# Nanobody variants against a Streptomyces winged helix-turn-helix regulator

The target was a winged helix-turn-helix transcriptional regulator from Streptomyces atriruber, possibly represented by a single domain. The site comprised a helical surface bearing tryptophan and aliphatic side chains, an adjoining proline-containing loop, and several charged residues.

Target sequence: MTRSRAQDPNVCGVTAAIAVIDGKWKTALLWPLESGPCRPGEMLRLLPGLTEKVLTQALREMEADGLVHREVYDVRPLKTVYSLTDFGRDLCAALAPLSDWGHRRLDRMAEDRDESSSRTAS

Starting nanobody (VHH) sequence: QVQLQESGGGLVQAGGSLRLSCAASGRTESIAVMAWFRQTPGKEREFVAAIILPMGLPLYADSVKGRLTISRGNAKNTVSLQMNVLKPDDTAVYYCAATTKPGGEPTRYWGQGTQVTVSS

Modelled complex:
């Protein structure tokens, strides 16, 4: 994993898109945010293994990349809610066909493994 | 609304392997995350691994790096946990969990647990 691609303005569109979801948790966070506004506590409950420190850093980076919006409600205690921007929703829509392609690749790998085992047994 | 059925637990010698399986039934269309937790007596339940089903994305606790692998099973709404090079410290009750989609009332369902015992 290289961070230098995220800082190169002359990379192709695919590489630029990958750079904003680079990291273990950012792609995972797009999923609950696509369903609607989420509080940090909800995201921690939905994603086992995610810590508050890692969540805060990932959300800060996603906000800096224009993917999420942070709203602070003037109540006590202060309530913070994150939601996808229009740009963030565009990214989610762009990832859907890539995910479909990836699932087809995984299916092909499983079939090849099963057929190889069958062939050797006959 | 959702029932979880674990299988594959048992007794194994140190260095051995086990494969746990968990199948969800009932109103499974709302399930989006399936996970494994484990618990030893006197301690809180510990996260082990999860998979975000719409994305196929596996997530692991740092403590199990490289020894445990979560994957989708062959049947729908089934996940497996491959456990290799088992140590006595891996002895615990392993629980399957399923978490519903966000939006509204996210709910987590738990299985009854399956005992894994690793003897030295």
């Amino acid at each position: 994993m290289t961070r230098s691609r995220a800082q190169d303005p002359n990379v192709c569109g695919v590489t630029a898109a990958i750079a904003v979801i680079d990291g273990k948790w950012k792609t995972a966070l797009l999923w609950p945010l696509e369903s609607g506004p989420c509080r940090p506590g909800e995201m921690l409950r939905l994603l086992p293994g995610l810590t508050e420190k890692v969540l805060t850093q990932a959300l800060r980076e996603m906000e800096a990349d224009g993917l999420v919006h942070r709203e602070v409600y003037d109540v006590r205690p202060l309530k913070t809610v994150y939601s996808l921007t229009d740009f963030g929703r565009d990214l989610c829509a762009a990832l859907a066909p890539l995910s479909d392609w990836g699932h087809r690749r995984l299916d092909r790998m499983a079939e090849d493994r099963d057929e190889s085992s069958s062939r050797t047994a006959s | 609304q959702v029932q979880l059925q674990e299988s594959g637990g048992g007794l194994v010698q140190a260095g051995g392997s086990l494969r746990l399986s968990c199948a969800a039934s009932g109103r499974t269309e709302s399930i989006a995350v399936m996970a494994w937790f484990r618990q030893t007596p006197g301690k809180e339940r510990e996260f082990v691994a999860a998979i975000i089903l719409p994305m196929g994305l596996p997530l692991y606790a740092d403590s199990v790096k490289g020894r445990l692998t979560i994957s989708r099973g062959n049947a729908k709404n089934t996940v497996s946990l491959q456990m290799n090079v088992l140590k006595p410290d891996d002895t615990a009750v392993y629980y399957c969990a399923a978490t519903t989609k966000p939006g509204g009332e996210p709910t987590r369902y738990w299985g009854q647990g399956t005992q894994v015992t690793v003897s030295s």

All structures and binding outcomes described here were predicted computationally, and none was measured. Numbering is sequential along each chain and follows no antibody scheme. Residues belong to the nanobody unless identified as the target's.

In the starting design, CDR1 residues A32 and V33 lay against target W31, while CDR2 covered target K24, W25, T27, A28, W31 and L47. Framework residues F37 and F47, together with A50, surrounded target P48, and CDR3 reached target R45 and L46. Each variant was built from and compared with the working design, the best obtained up to that point.

## The CDR2 and CDR3 flanks

Variant 1 combined G56K and L59P in CDR2 with P106V and R108K in CDR3, and its predicted affinity was far lower. Originally, G56 grazed target H103, L59 rested on target K24 and W25, P106 met target L46, and R108 hydrogen-bonded to the backbone of target R45. No reliable complex emerged for the variant. Proline at 59 may have removed useful packing and distorted the backbone, but its effect was not isolated.

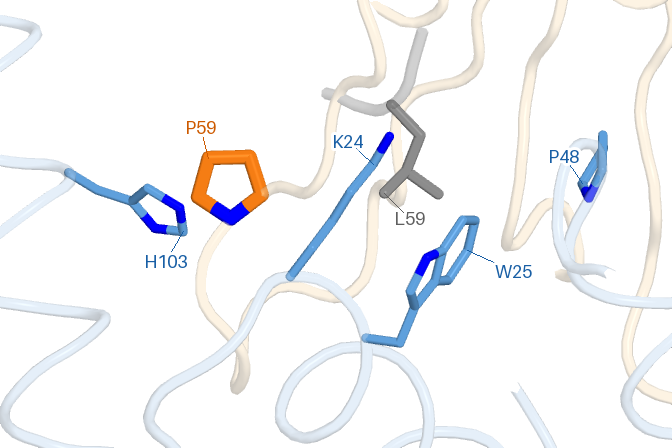
L59P overlaid on the earlier design's pose near target K24, W25, P48 and H103, with the old side chain in gray, the new one in orange and target residues in blue. Only one of the repeated predictions is pictured each time, with dashes for its possible hydrogen bonds; only those that persist from model to model count as bonds in the text.

Variant 2, with M55K in CDR2 and T99V in CDR3, left predicted affinity essentially unchanged. K55 exchanged methionine's packing against target T27, A28 and W31 for a salt bridge to target E34 and a backbone hydrogen bond with target H103. V99 settled against target L46 and P48, whereas threonine had only brushed the former. These gains and losses may have offset each other, and the starting design was retained.

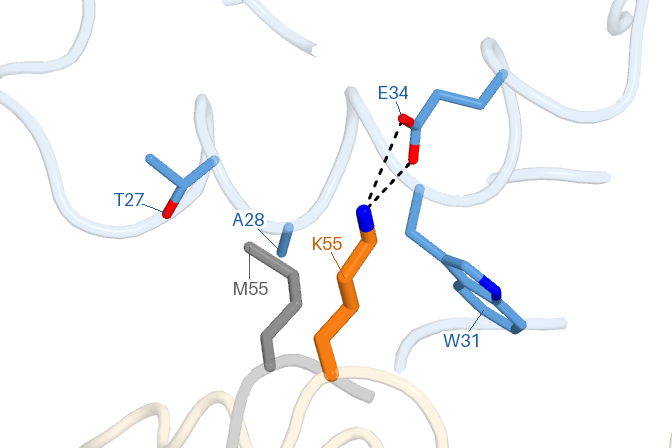
M55K beside target T27, A28, W31 and E34.

Variant 3 carried P54S in CDR2 and P106I in CDR3 and was predicted to improve binding. Serine kept little of proline's contact with target W31, but I106 extended beyond target L46 to E42 and R45. Isoleucine plausibly suited the leucine and the aliphatic stems of its charged neighbours, although the two replacements could not be separated. Both entered the working design.

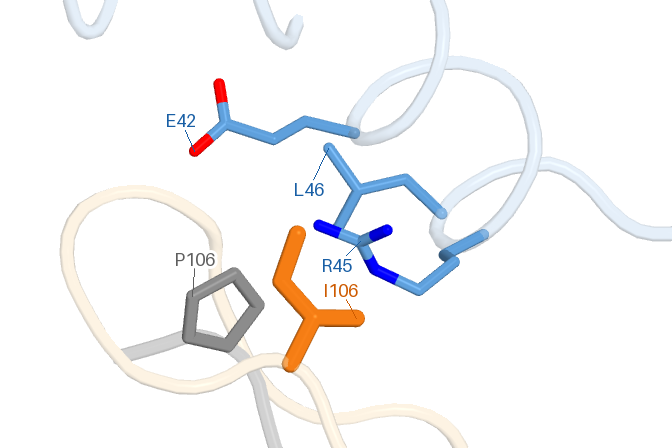
P106I with target E42, R45 and L46.

## The helical face around target A28 and W31

Predicted affinity was higher for variant 4, which introduced A32V in CDR1 and L57M in CDR2. The partners stayed the same: target W31 for position 32, and target T27 and A28 for position 57. Elsewhere, T99 and P102 lost some packing. Valine may have covered the indole ring better, or flexible methionine may have fitted the helix more closely, but the contacts alone did not explain the gain. Both replacements were carried forward.

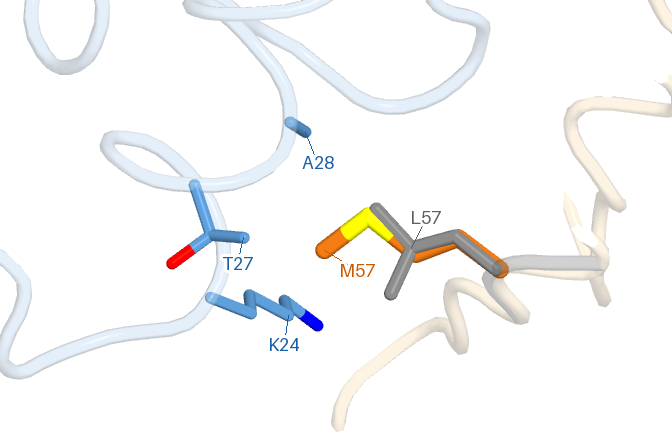
L57M near target K24, T27 and A28.

In variant 5, S54V and R108F were predicted to impair binding severely. In the working design, S54 now formed a hydrogen bond to target W31, and R108 kept its bond to the backbone of target R45. Neither new side chain could supply such bonds. The variant could not be placed with confidence, so it remained unclear whether lost polarity or added bulk mattered more.

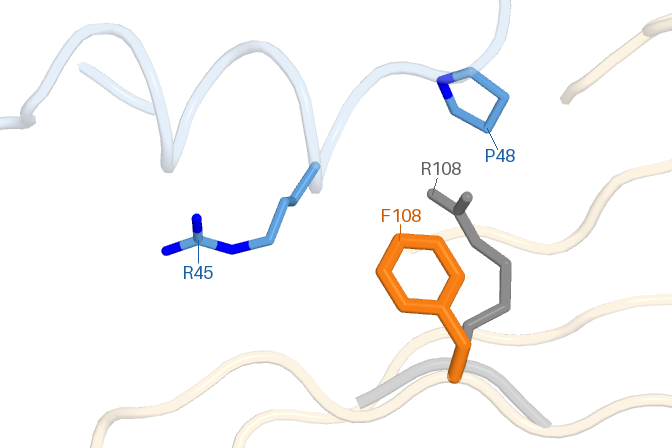
R108F superimposed on the earlier design's pose, with target R45 and P48.

Variant 6 brought together A50L and M57H in CDR2 with G104H and I106E in CDR3, giving lower predicted affinity. L50 added target W25 and L47 to alanine's contact with target P48, and H57 hydrogen-bonded to target T27 while staying against target A28. Position 104 had no stable partner before or after. E106, however, lost isoleucine's packing against target E42, R45 and L46. That loss, perhaps aided by repulsion from target E42, was a plausible cause, and the variant was discarded.

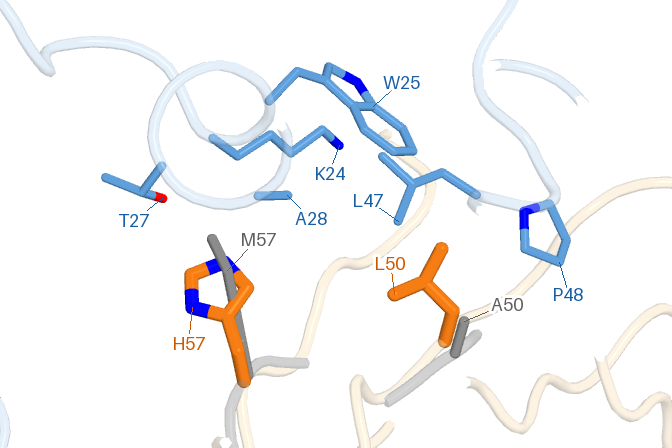
M57H and A50L among target K24, W25, T27, A28, L47 and P48.

With V32I, I52L, G56S and L59G, variant 7 had much lower predicted affinity. Beforehand, V32 touched target W31, CDR2 residue I52 bridged target A28, W31 and L47, and L59 covered target W25 and A28, while G56 had no persistent contact. No dependable binding geometry was found. Removing the side chain at 59 or altering the branching at 52 could have disrupted the hydrophobic fit.

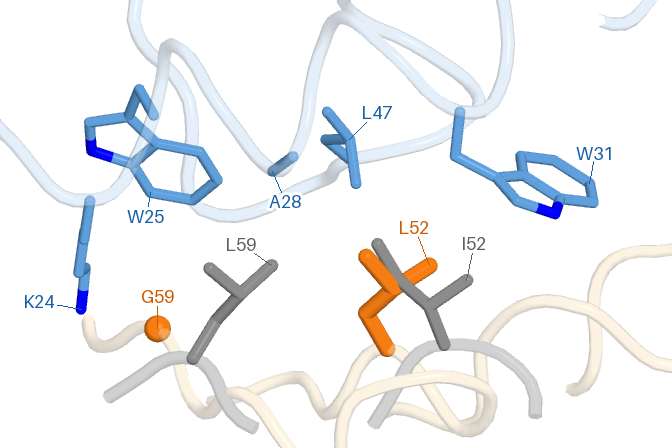
I52L and L59G with target K24, W25, A28, W31 and L47.

## The surface between target W31 and P48

The pairing of V33N and L59S in variant 8 was predicted to impair binding greatly. V33 had spanned target W31 and P48, and L59 had lain over target W25 and A28. Both replacements put small polar groups at positions facing nonpolar surfaces, a likely mismatch, although no credible complex was available to confirm it.

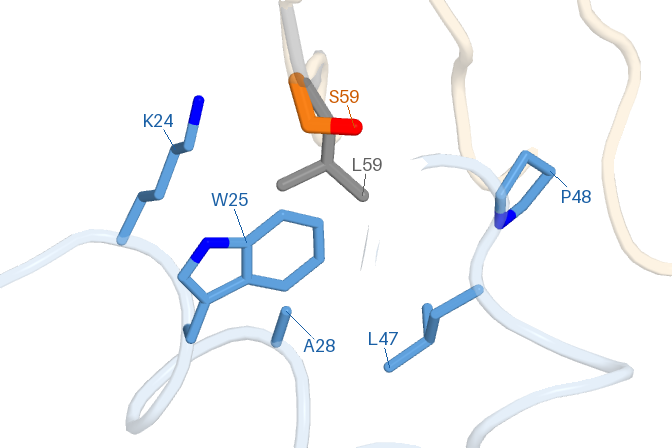
L59S placed on the earlier design's pose, near target K24, W25, A28, L47 and P48.

Variant 9 contained V33I and I106K, and predicted affinity was far lower. Its orientation on the target was unresolved. Isoleucine preserved the hydrophobicity of V33, but may have been too large for the space by target W31 and P48. Alternatively, lysine may have disturbed the packing of I106 by bringing a positive charge near target R45.

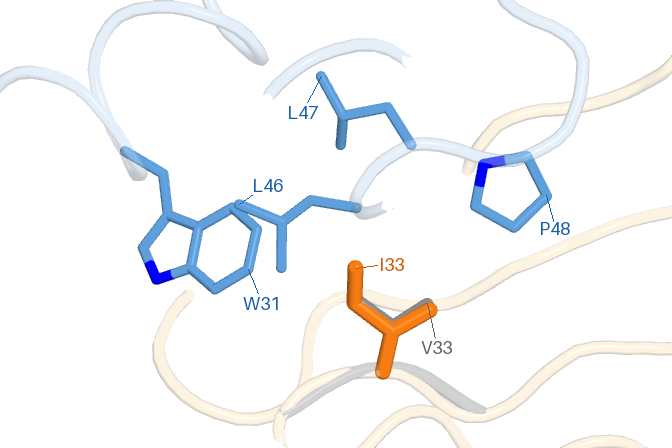
V33I overlaid on the earlier design's pose, with target W31, L46, L47 and P48.

A50L and G56N, in variant 10, made no appreciable difference to predicted affinity. L50 again reached beyond target P48 to W25 and L47, and N56 gained a hydrogen bond to target H103, while L59 lost contact with target A28. Leucine thus appeared tolerable at 50, suggesting that the decline in variant 6 arose from its other replacements. The working design was unchanged.

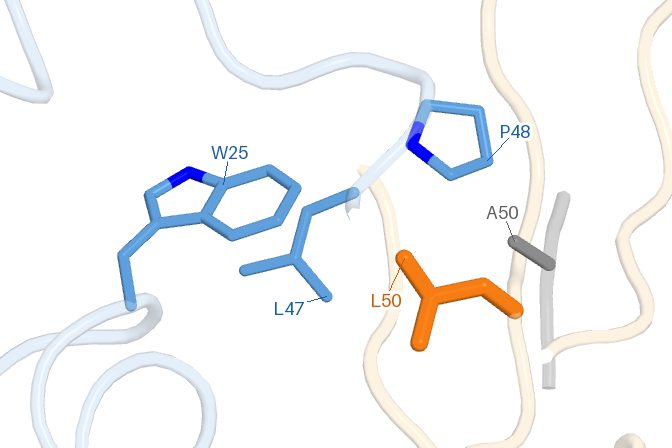
A50L beside target W25, L47 and P48.

Variant 11, carrying V33E and R108K, was predicted to impair binding sharply and yielded no trustworthy pose. Burying a carboxylate where valine had met target W31 and P48 would be expected to carry a substantial desolvation cost. Lysine conserved the charge at 108, though not necessarily the hydrogen bond to the backbone of target R45, and its share of the effect was unknown.

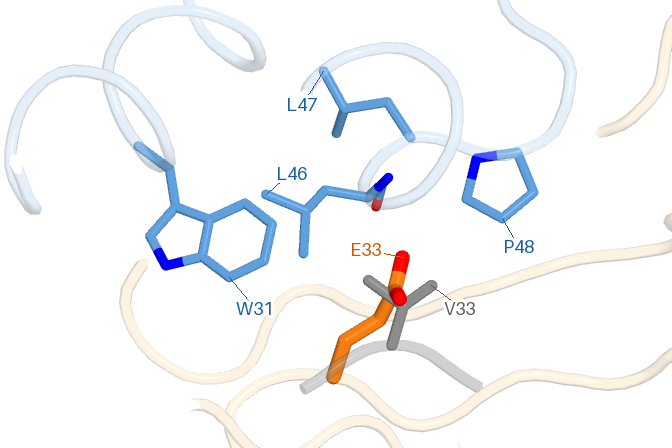
V33E with target W31, L46, L47 and P48.

For variant 12, which combined A50Y with the reversion S54P, predicted affinity was much lower. Y50 contacted target L47 and P48 and hydrogen-bonded to the backbone of the latter, but the nanobody shifted. V32 and V33 both left target W31, V33 also left target P48, and P54 lacked serine's hydrogen bond to the tryptophan. The bulky tyrosine may have won its local contacts at the price of displacing CDR1.

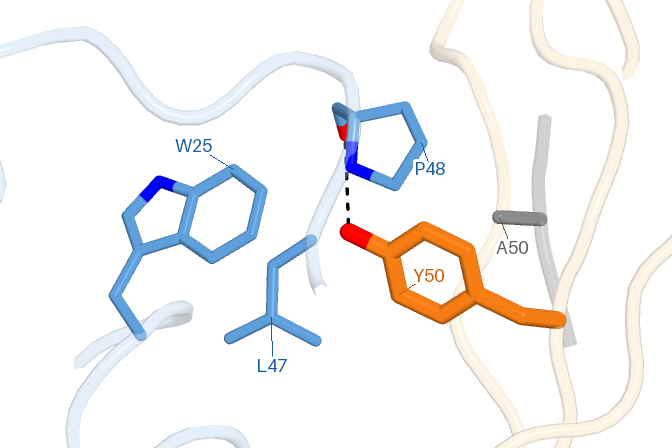
A50Y near target W25, L47 and P48.

Variant 13 introduced V32P, V33L, G56S and G104A, which together were predicted to impair binding heavily. Neither glycine had a steady partner, whereas both valines had rested on target W31. The new contacts could not be assigned reliably. Proline may have reshaped CDR1, and leucine may have fitted poorly at 33, although replacing glycines can also restrict loop conformations.

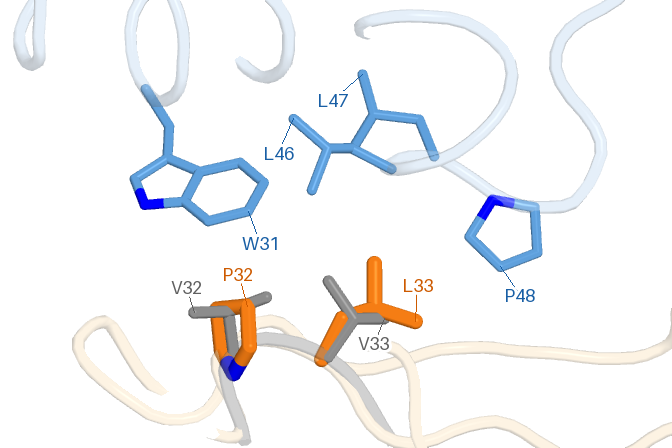
V33L and V32P mapped onto the earlier design's pose, with target W31, L46, L47 and P48.

## The edges at target T27 and R45

Predicted affinity was far lower with M57Y and R108D in variant 14, for which no convincing complex was obtained. Tyrosine put a rigid ring where methionine had lain along target T27 and A28. Aspartate reversed the charge at 108 and could not donate arginine's hydrogen bond to the backbone of target R45. Either replacement could have been responsible.

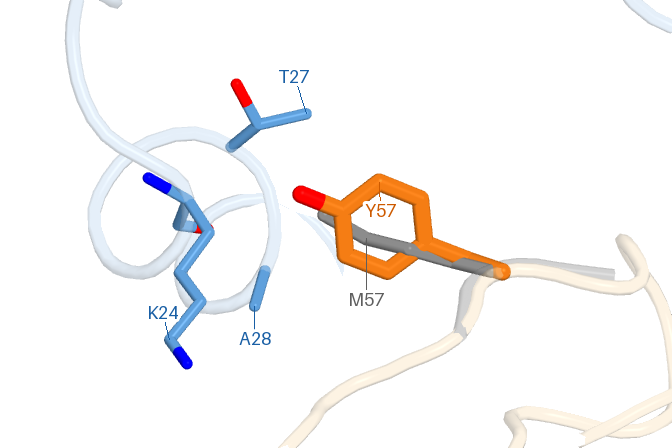
M57Y superimposed on the earlier design's pose, beside target K24, T27 and A28.

Variant 15 comprised I31V, M57L, T99V and E105D, and its predicted affinity was about level with that of the working design. Positions 31 in CDR1 and 105 in CDR3 remained without stable contacts, and L57 met target T27 and A28 as methionine had. V99 engaged target L46 and P48, but A50 lost its contact with that proline, possibly an even exchange. Variant 4 remained the working design.

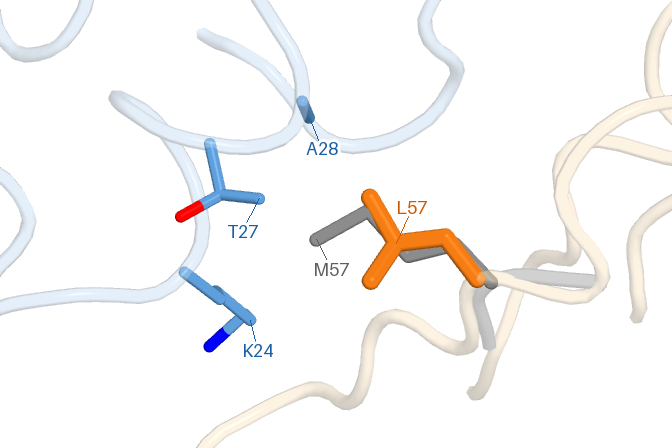
M57L with target K24, T27 and A28.

Variant 16 combined S30N in CDR1 with T99V, G104D and R108M in CDR3 and was predicted to improve binding. Positions 30 and 104 had no lasting contact before or after. V99 lay against target L46 and P48, again with loss of the A50 contact, and M108 traded the hydrogen bond to the backbone of target R45 for packing against target P48. Since T99V had appeared in two neutral variants, the gain may have depended on M108 extending the nonpolar surface around the proline, although no replacement was tested alone. All four were kept.

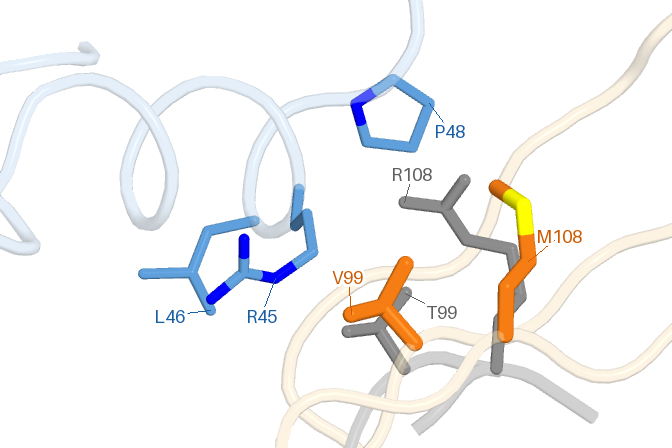
T99V and R108M beside target R45, L46 and P48.

## The complete interface

Variant 16 was the best design overall, with far higher predicted affinity than the start and an interface modelled with moderate confidence. It carried S30N, A32V, P54S, L57M, T99V, G104D, P106I and R108M.

Final nanobody sequence: QVQLQESGGGLVQAGGSLRLSCAASGRTENIVVMAWFRQTPGKEREFVAAIILSMGMPLYADSVKGRLTISRGNAKNTVSLQMNVLKPDDTAVYYCAAVTKPGDEITMYWGQGTQVTVSS

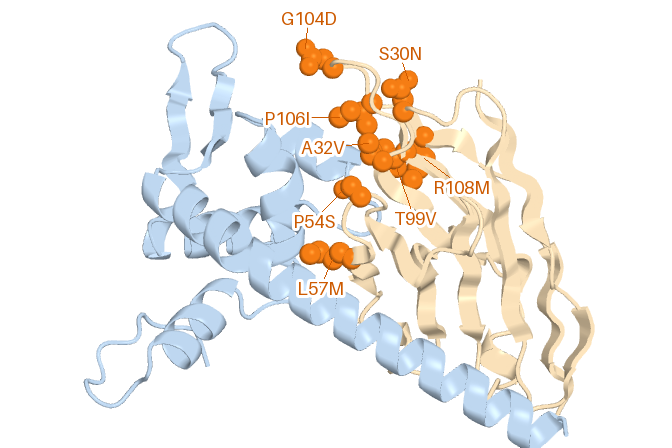
The final complex, with the target in pale blue, the nanobody in pale orange and side chains that differ from the start as orange spheres.

The predictions favored closely fitted hydrophobic coverage of target W31 and P48. V32, V33, I52 and M55 covered the tryptophan, while V33, A35, F37, F47, V99 and M108 surrounded the proline. On one flank, methionine or leucine at 57 suited target T27 and A28, and L59 covered target K24, W25 and A28. Target K24 also formed a salt bridge with framework D62 and a backbone hydrogen bond with Y60. On the other flank, uncharged, aliphatic I106 suited target E42, R45 and L46.

The predictions also favored retaining V33 and L59, since every variant that replaced either fared far worse, though always alongside other replacements. With the same caveat, they argued against a charge at 106 and against aromatic side chains at 50, 57 and 108. Additional hydrogen bonds did not reliably raise predicted affinity, and preserving the nonpolar fit appeared to matter more.